Engineer: The target is TIS1421-transposase protein A from the Burkholderia cepacia complex, or possibly one domain of it.

Target sequence: MYISDQVWSAITDYFDQAHARHRGRGRPRVSRRAVLSGIVSVLLEDMPWGDLPTRQFKVSGNTCWRQFREWVQTGTWSEIVDVLKAAWSQYGRIQWATLLTQAATKRIERMEARRPRQEK

Starting 85-residue minibinder: MSGEAQVEPLLAIRRLPRPERRLARRVLRMLMRLQEAASPEEVVRKGKAIIRRFKRSRLARRRRALRRFLDRLEELLRRYREASR

Computed backbone of the complex, before any changes:
Amino acid sequence: MYISDQVWSAITDYFDQAHARHRGRGRPRVSRRAVLSGIVSVLLEDMPWGDLPTRQFKVSGNTCWRQFREWVQTGTWSEIVDVLKAAWSQYGRIQWATLLTQAATKRIERMEARRPRQEK
Amino acid sequence: MSGEAQVEPLLAIRRLPRPERRLARRVLRMLMRLQEAASPEEVVRKGKAIIRRFKRSRLARRRRALRRFLDRLEELLRRYREASR
């Protein structure tokens, strides 16, 4: 769908270069490809995280939300988007990256708006 | 066929009421999976059958916006066929 084998290879090549020794620690219970596919589907299809079809995606919406938040907080999300943009442009799908960026921005703004703030 | 045609259904889903979006997303995923696995002629033939089946669903019969979305998908399949000739 959005994350083809070729697109996923671009992602893993990027992460292998950056995080190779961490990849061998512990087997994750949930596929990282499945989590990314779920995040991208939630964002592109404008669905609530809780509406992600767990049987189809093999991951929960809550797992996808937590991973998305972590990737945003660590700066990894912007790196992933750059890789997706390059890979998708090869298939005439560069506008998916534009929509993904717009959708992610709105989700990030909502996450930040929910945080308590102290006004001086 | 450009990236604009590939993003149009996603933008259209955003304009649907929430109950209709779930069926719209399901149909879109079925078509995208079909495009990954089949020839252009088979995609059009099977894709039209899928869309027409969902047009007959209770929800689509009751909801004009969903029917219009499904009509648009059928038009995009026709354009896909023309571009693949």

Where is the site?

Analyst: Binder helix 1 lies against the target's L43 to D46 and R93 to L99. Helix 2 meets target M1, Y2, E45 to M47, P53, F57 and W96. Every structure and binding outcome here is computed, not measured.

Engineer: Each step mutates the parent, the best binder so far. Take V7R, L28F and E36S. In helix 1, V7 touches target Q95, W96 and L99. In helix 2, L28 has no lasting contact and E36 hydrogen-bonds to target M1's backbone. How does engagement change?

Analyst: Predicted engagement weakens sharply, and the binder has no reliable placement. A long, charged arginine probably suits valine's largely nonpolar spot poorly, though the other mutations may contribute.

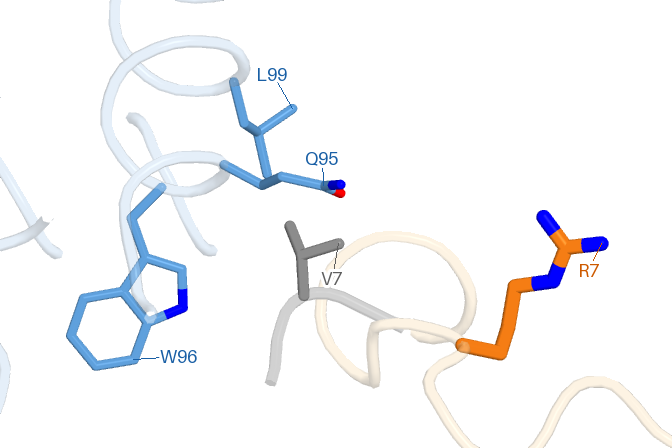
V7R overlaid on the parent's pose near target Q95, W96 and L99, with the old side chain gray, the new one orange and target residues blue. Each close-up shows one of several predicted models, with close polar atoms joined by dashes; the discussion ignores those that don't recur across predictions.

Engineer: With Q6Y and L31M, is binding tighter or looser? Q6 in helix 1 rests against target R93 and W96, while L31 in helix 2 has no regular partner.

Analyst: Looser, in the prediction. Neither new residue holds a contact, and binder V7 loses target W96, although binder R29 gains packing against target E45. Tyrosine's rigid ring may fit less well than flexible glutamine.

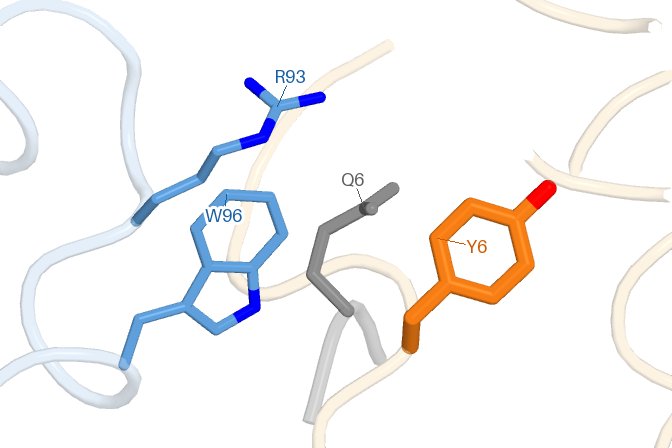
Q6Y beside target R93 and W96.

Engineer: Tell me whether a variant with S2L, E4L and I13H binds better or worse than the parent. Loop residue S2 has no stable contact. In helix 1, E4 meets target Q95 and I13 grazes target E45.

Analyst: Much worse, as modelled, with no dependable binding position. The old contacts are modest and don't explain so large a loss.

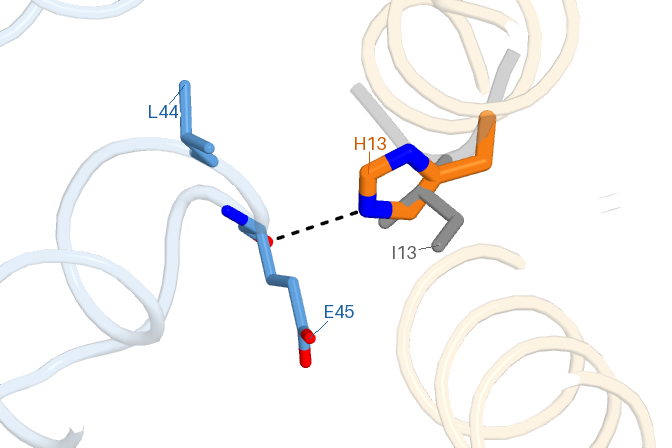
I13H near target L44 and E45.

Engineer: Consider R14Y, R29L and M32G. R14 in helix 1 hydrogen-bonds to the backbone of target L43 and L44 and touches D46 and L99. In helix 2, R29 forms a salt bridge with target E45 and touches M1, P53 and F57, while M32 meets target M1, Y2 and W96. Stronger or weaker?

Analyst: Predicted to be far weaker, without a settled pose. Tyrosine cannot reproduce arginine's hydrogen bonding, leucine has no charge, and glycine offers no side chain. Any of these could be responsible.

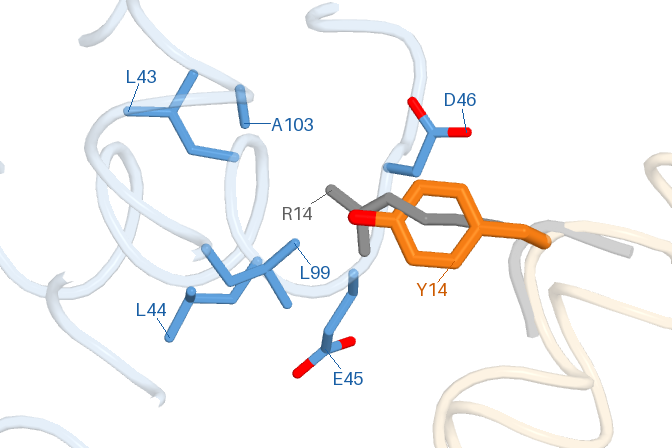
R14Y overlaid on the parent's pose near target L43, L44, D46 and L99.

Engineer: Would E4A, L10F and R29M help? E4 touches target Q95, R29 pairs with target E45, and L10 in helix 1 nestles among target Y2, L44, E45 and L99.

Analyst: No, they should hinder engagement badly, and the modelled placement becomes uncertain. Phenylalanine may crowd leucine's space, and methionine cannot keep the salt bridge.

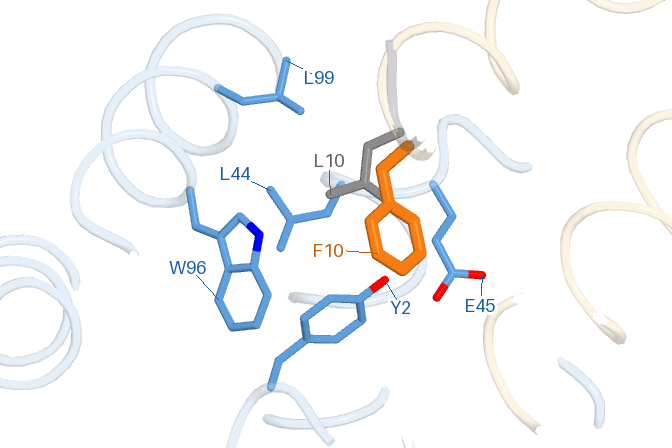
L10F overlaid on the parent's pose among target Y2, L44, E45 and L99.

Engineer: What do G3A and E4A do to engagement? Early in helix 1, G3 brushes target G92, R93 and Q95, and E4 lies against Q95.

Analyst: They leave predicted engagement about unchanged, so the parent stays. A3 skims target G92 and Q95, and A4 only skims Q95. The glutamate seems dispensable, which shifts suspicion in the previous step toward L10F and R29M.

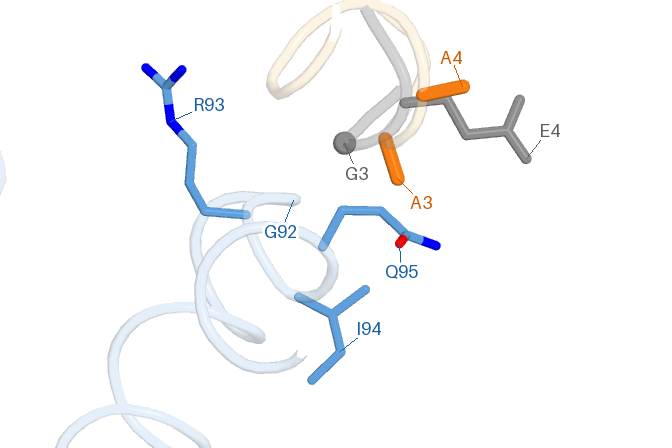
G3A and E4A beside target G92 to Q95.

Engineer: How tightly does a variant with G3A, E36D and L76F bind? G3 lightly touches target G92, R93 and Q95, E36 bonds to target M1's backbone, and L76 in helix 5 has no lasting contact.

Analyst: More tightly than the parent, by prediction, so this becomes the new parent. A3 settles against target Q95, the shorter D36 keeps the M1 bond, and F76 stays off the interface. Alanine favors a helix more than glycine does, but G3A brought no gain alongside E4A, so the credit is unclear.

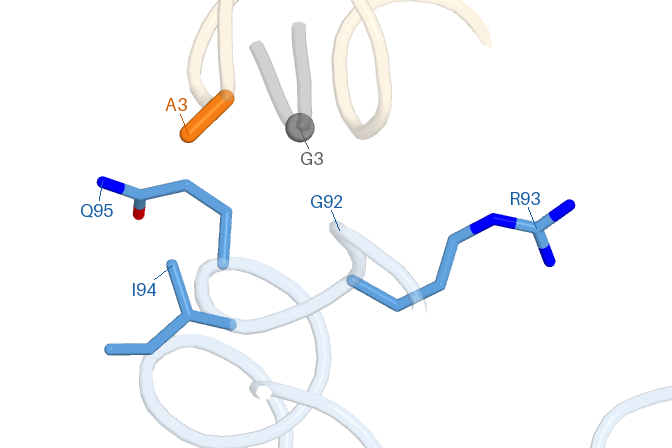
G3A near target G92 to Q95.

Engineer: Are A3L, Q6F and M32Q better or worse? In this parent, A3 touches target Q95, Q6 touches target R93 and bonds to G92's backbone, and M32 meets target M1, Y2 and W96.

Analyst: Far worse, computationally. L3 and F6 hold no contacts. Q32 keeps target M1 and Y2, adding a hydrogen bond to Y2, but loses W96. Binder A5 gains a backbone bond to target W96, yet binder V7, L11 and R21 lose target W96, L99 and D46 respectively. Bulkier side chains may displace helix 1, echoing Q6Y.

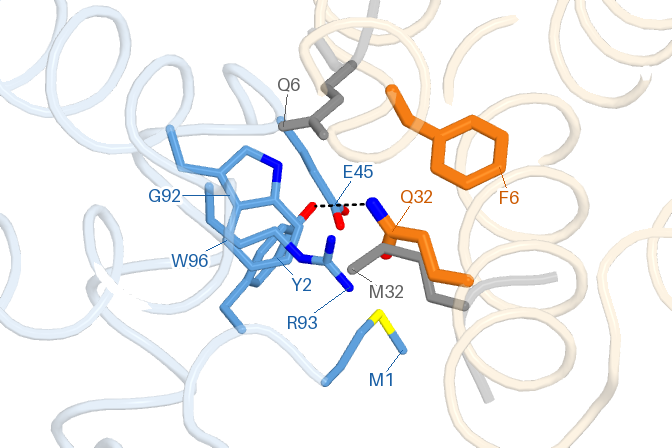
M32Q and Q6F near target M1, Y2, G92, R93 and W96.

Engineer: Do E4D, L10E and R14L strengthen or weaken binding? E4 grazes target Q95, L10 contacts target L44, E45 and L99, and R14 bonds to the backbone of target L43 and L44.

Analyst: They are predicted to weaken it greatly, leaving no trustworthy pose. Likely problems are an acid placed beside target leucines and E45, and a leucine side chain that cannot donate hydrogen bonds.

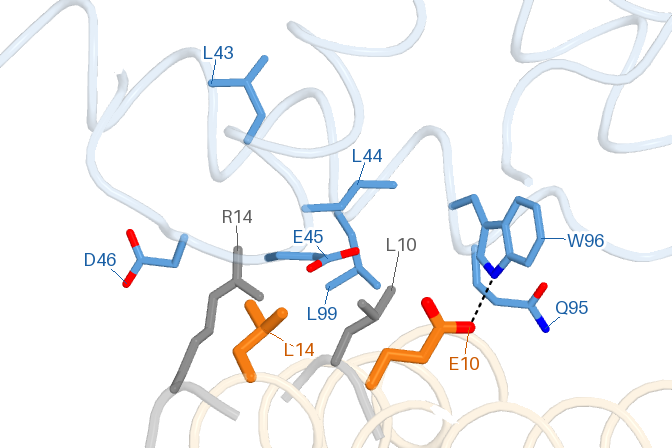
L10E and R14L near target L43 to D46 and L99.

Engineer: Would you expect R21L and R25Q to help? In helix 2, R21 forms a salt bridge with target D46. R25 bonds to the backbone of target E45 and D46 and leans on E45 and M47.

Analyst: No, engagement should suffer severely, and no convincing complex emerges. Both mutations remove positive charge facing an acidic stretch, which plausibly explains it, though their shares are unknown.

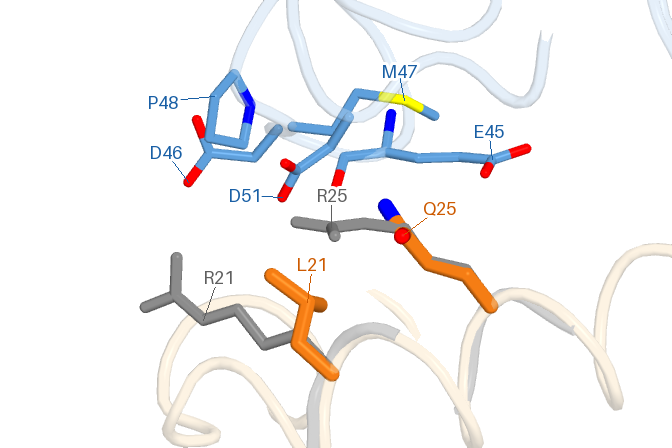
R25Q and R21L overlaid on the parent's pose near target E45, D46 and M47.

Engineer: How do V7N and R22Y affect engagement? V7 sits against target Q95 and W96, and in this parent R22 of helix 2 has a salt bridge to target D51.

Analyst: Modelled engagement drops steeply, with the binder's position unresolved. Asparagine is near valine's size but polar, so it may suit the tryptophan poorly. Tyrosine also forfeits the charge pair.

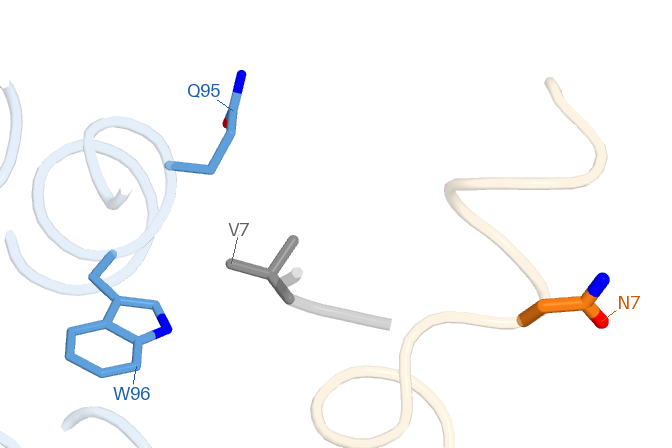
V7N overlaid on the parent's pose near target Q95 and W96.

Engineer: Is binding tighter or looser with A3Q, L10M and R14G? A3 meets target Q95, L10 meets target L44, E45 and L99, and R14 bonds to the target backbone at L43 and L44.

Analyst: Much looser, the prediction says, and the pose is unreliable. Methionine is a fairly mild substitute, so I suspect glycine most, since it removes the bonding side chain and can destabilize a helix.

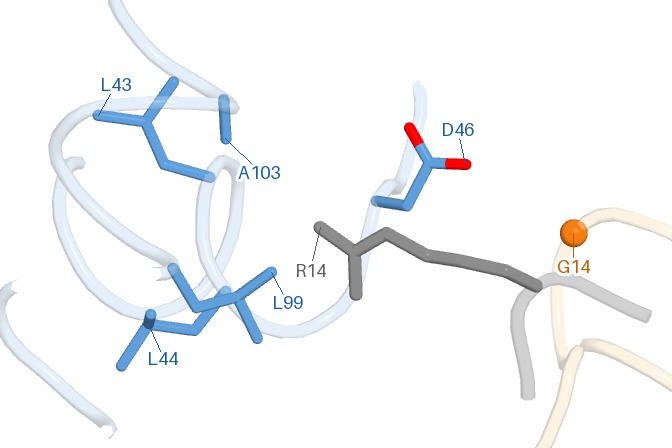
R14G overlaid on the parent's pose near target L43, L44, D46 and L99.

Engineer: With E4A and R26E, does the binder hold the target better or worse than the parent does? E4 only brushes target Q95, and R26 in helix 2 has no consistent partner.

Analyst: Better, as computed, and both carry into the new parent. A4 still brushes target Q95, E26 holds no contact, and binder L10 regains target Y2. E26 might ease repulsion within an arginine-rich helix, but neither mutation is isolated.

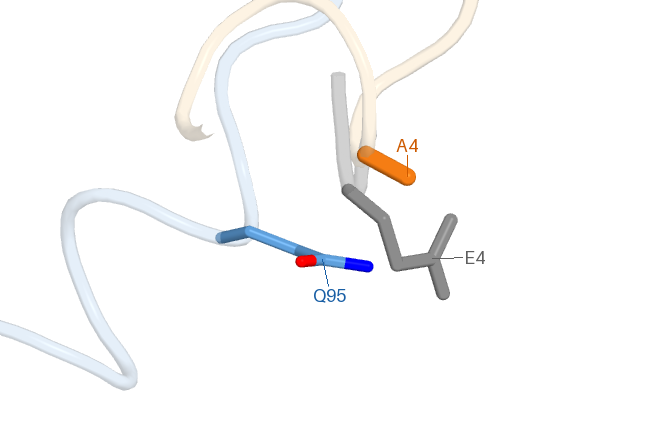
E4A beside target Q95.

Engineer: Do Q6R and L11F strengthen or weaken binding? Q6 now touches target R93 and has a backbone hydrogen bond with W96. L11 in helix 1 rests on target L99.

Analyst: The predicted weakening is large, with no credible placement. Arginine may repel target R93, and phenylalanine may be too bulky against L99.

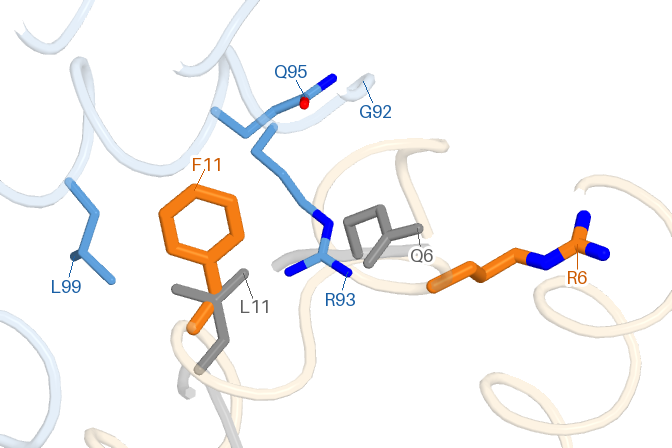
L11F and Q6R near target G92, R93, Q95 and L99.

Engineer: Would E20Q, A37R and K48R help? E20 and A37 are in helix 2, K48 is in helix 3, and none has a lasting target contact.

Analyst: Yes, they should help, and this variant becomes the parent. The new residues hold no contacts either, so direct contacts don't explain it. Added positive charge may complement the site's acidic residues.

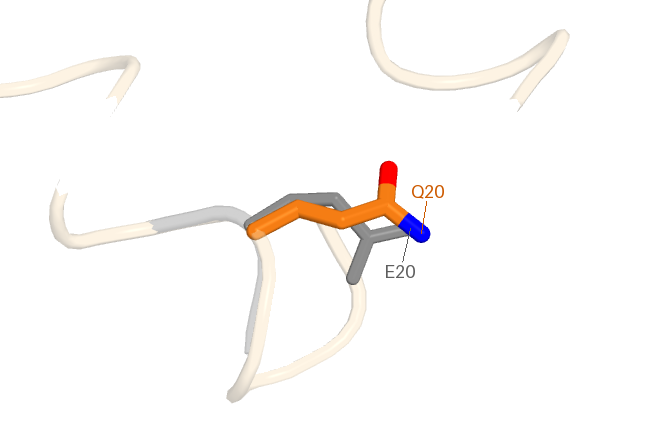
Close-up of E20Q, with no target residue near enough to draw.

Engineer: What happens to engagement with V7E and Q35A? V7 touches target Q95, W96 and L99, while Q35 in helix 2 has no regular partner.

Analyst: It weakens greatly in the prediction, and the pose is in doubt. Positive, neutral polar and negative replacements for V7 all accompany large losses, suggesting a need for nonpolar packing, although each comes with other mutations.

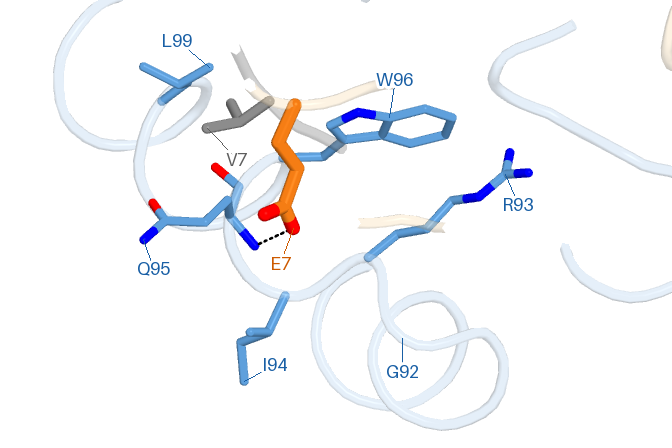
V7E near target Q95, W96 and L99.

Engineer: And I13H with R14L, tighter or looser? I13 grazes target E45, and R14 bonds to the backbone of target L43 and L44 while touching D46 and L99.

Analyst: Far looser, as modelled, with no firm placement. Every variant lacking R14 fares this way, which points to its hydrogen bonds. However, I13H also appears in an earlier large loss and could contribute.

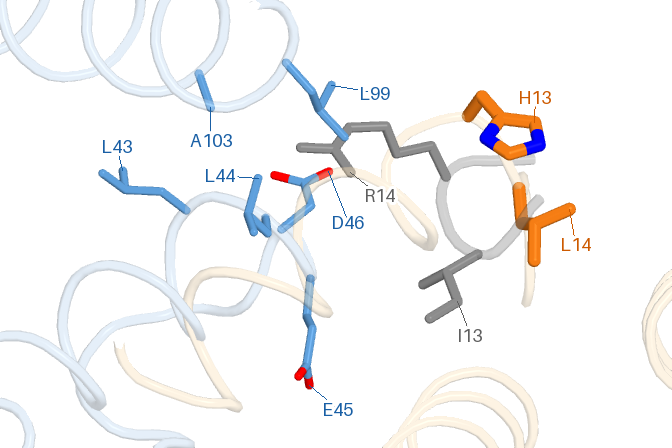
R14L and I13H overlaid on the parent's pose near target L43 to D46 and L99.

Engineer: Which design is best overall?

Analyst: The one carrying G3A, E4A, E20Q, R26E, E36D, A37R, K48R and L76F. Its predicted binding is far better than the start's, and its modelled interface is confident.

Final sequence: MSAAAQVEPLLAIRRLPRPQRRLAREVLRMLMRLQDRASPEEVVRKGRAIIRRFKRSRLARRRRALRRFLDRLEEFLRRYREASR

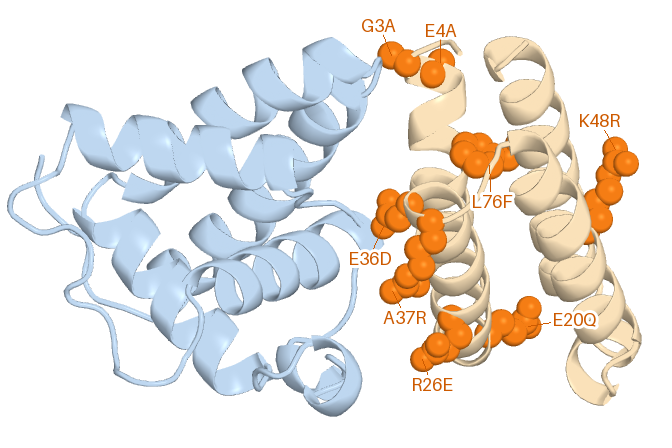
The final complex, with the target pale blue, the binder pale orange and side chains that differ from the start as orange spheres.

Engineer: What does this target want from a binder?

Analyst: The predictions favor modestly sized nonpolar side chains at binder V7, L10 and L11, covering target Y2, L44, W96 and L99, plus M32 against target M1, Y2 and W96. They favor arginines around the acidic stretch: binder R14 and R25 bond to the target backbone from L43 to D46, R21 pairs with target D46, and R29 with target E45. At the edges, they favor alanine at binder position 3, glutamine at 6, and aspartate at 36 for target M1's backbone.

They disfavor polar residues at 7, acid at 10, aromatic rings at 6, 10 and 11, and losing those arginines. Since mutations always come in groups, these preferences are inferences. The predicted gains come from keeping the central contacts while changing the rim and positions outside the interface.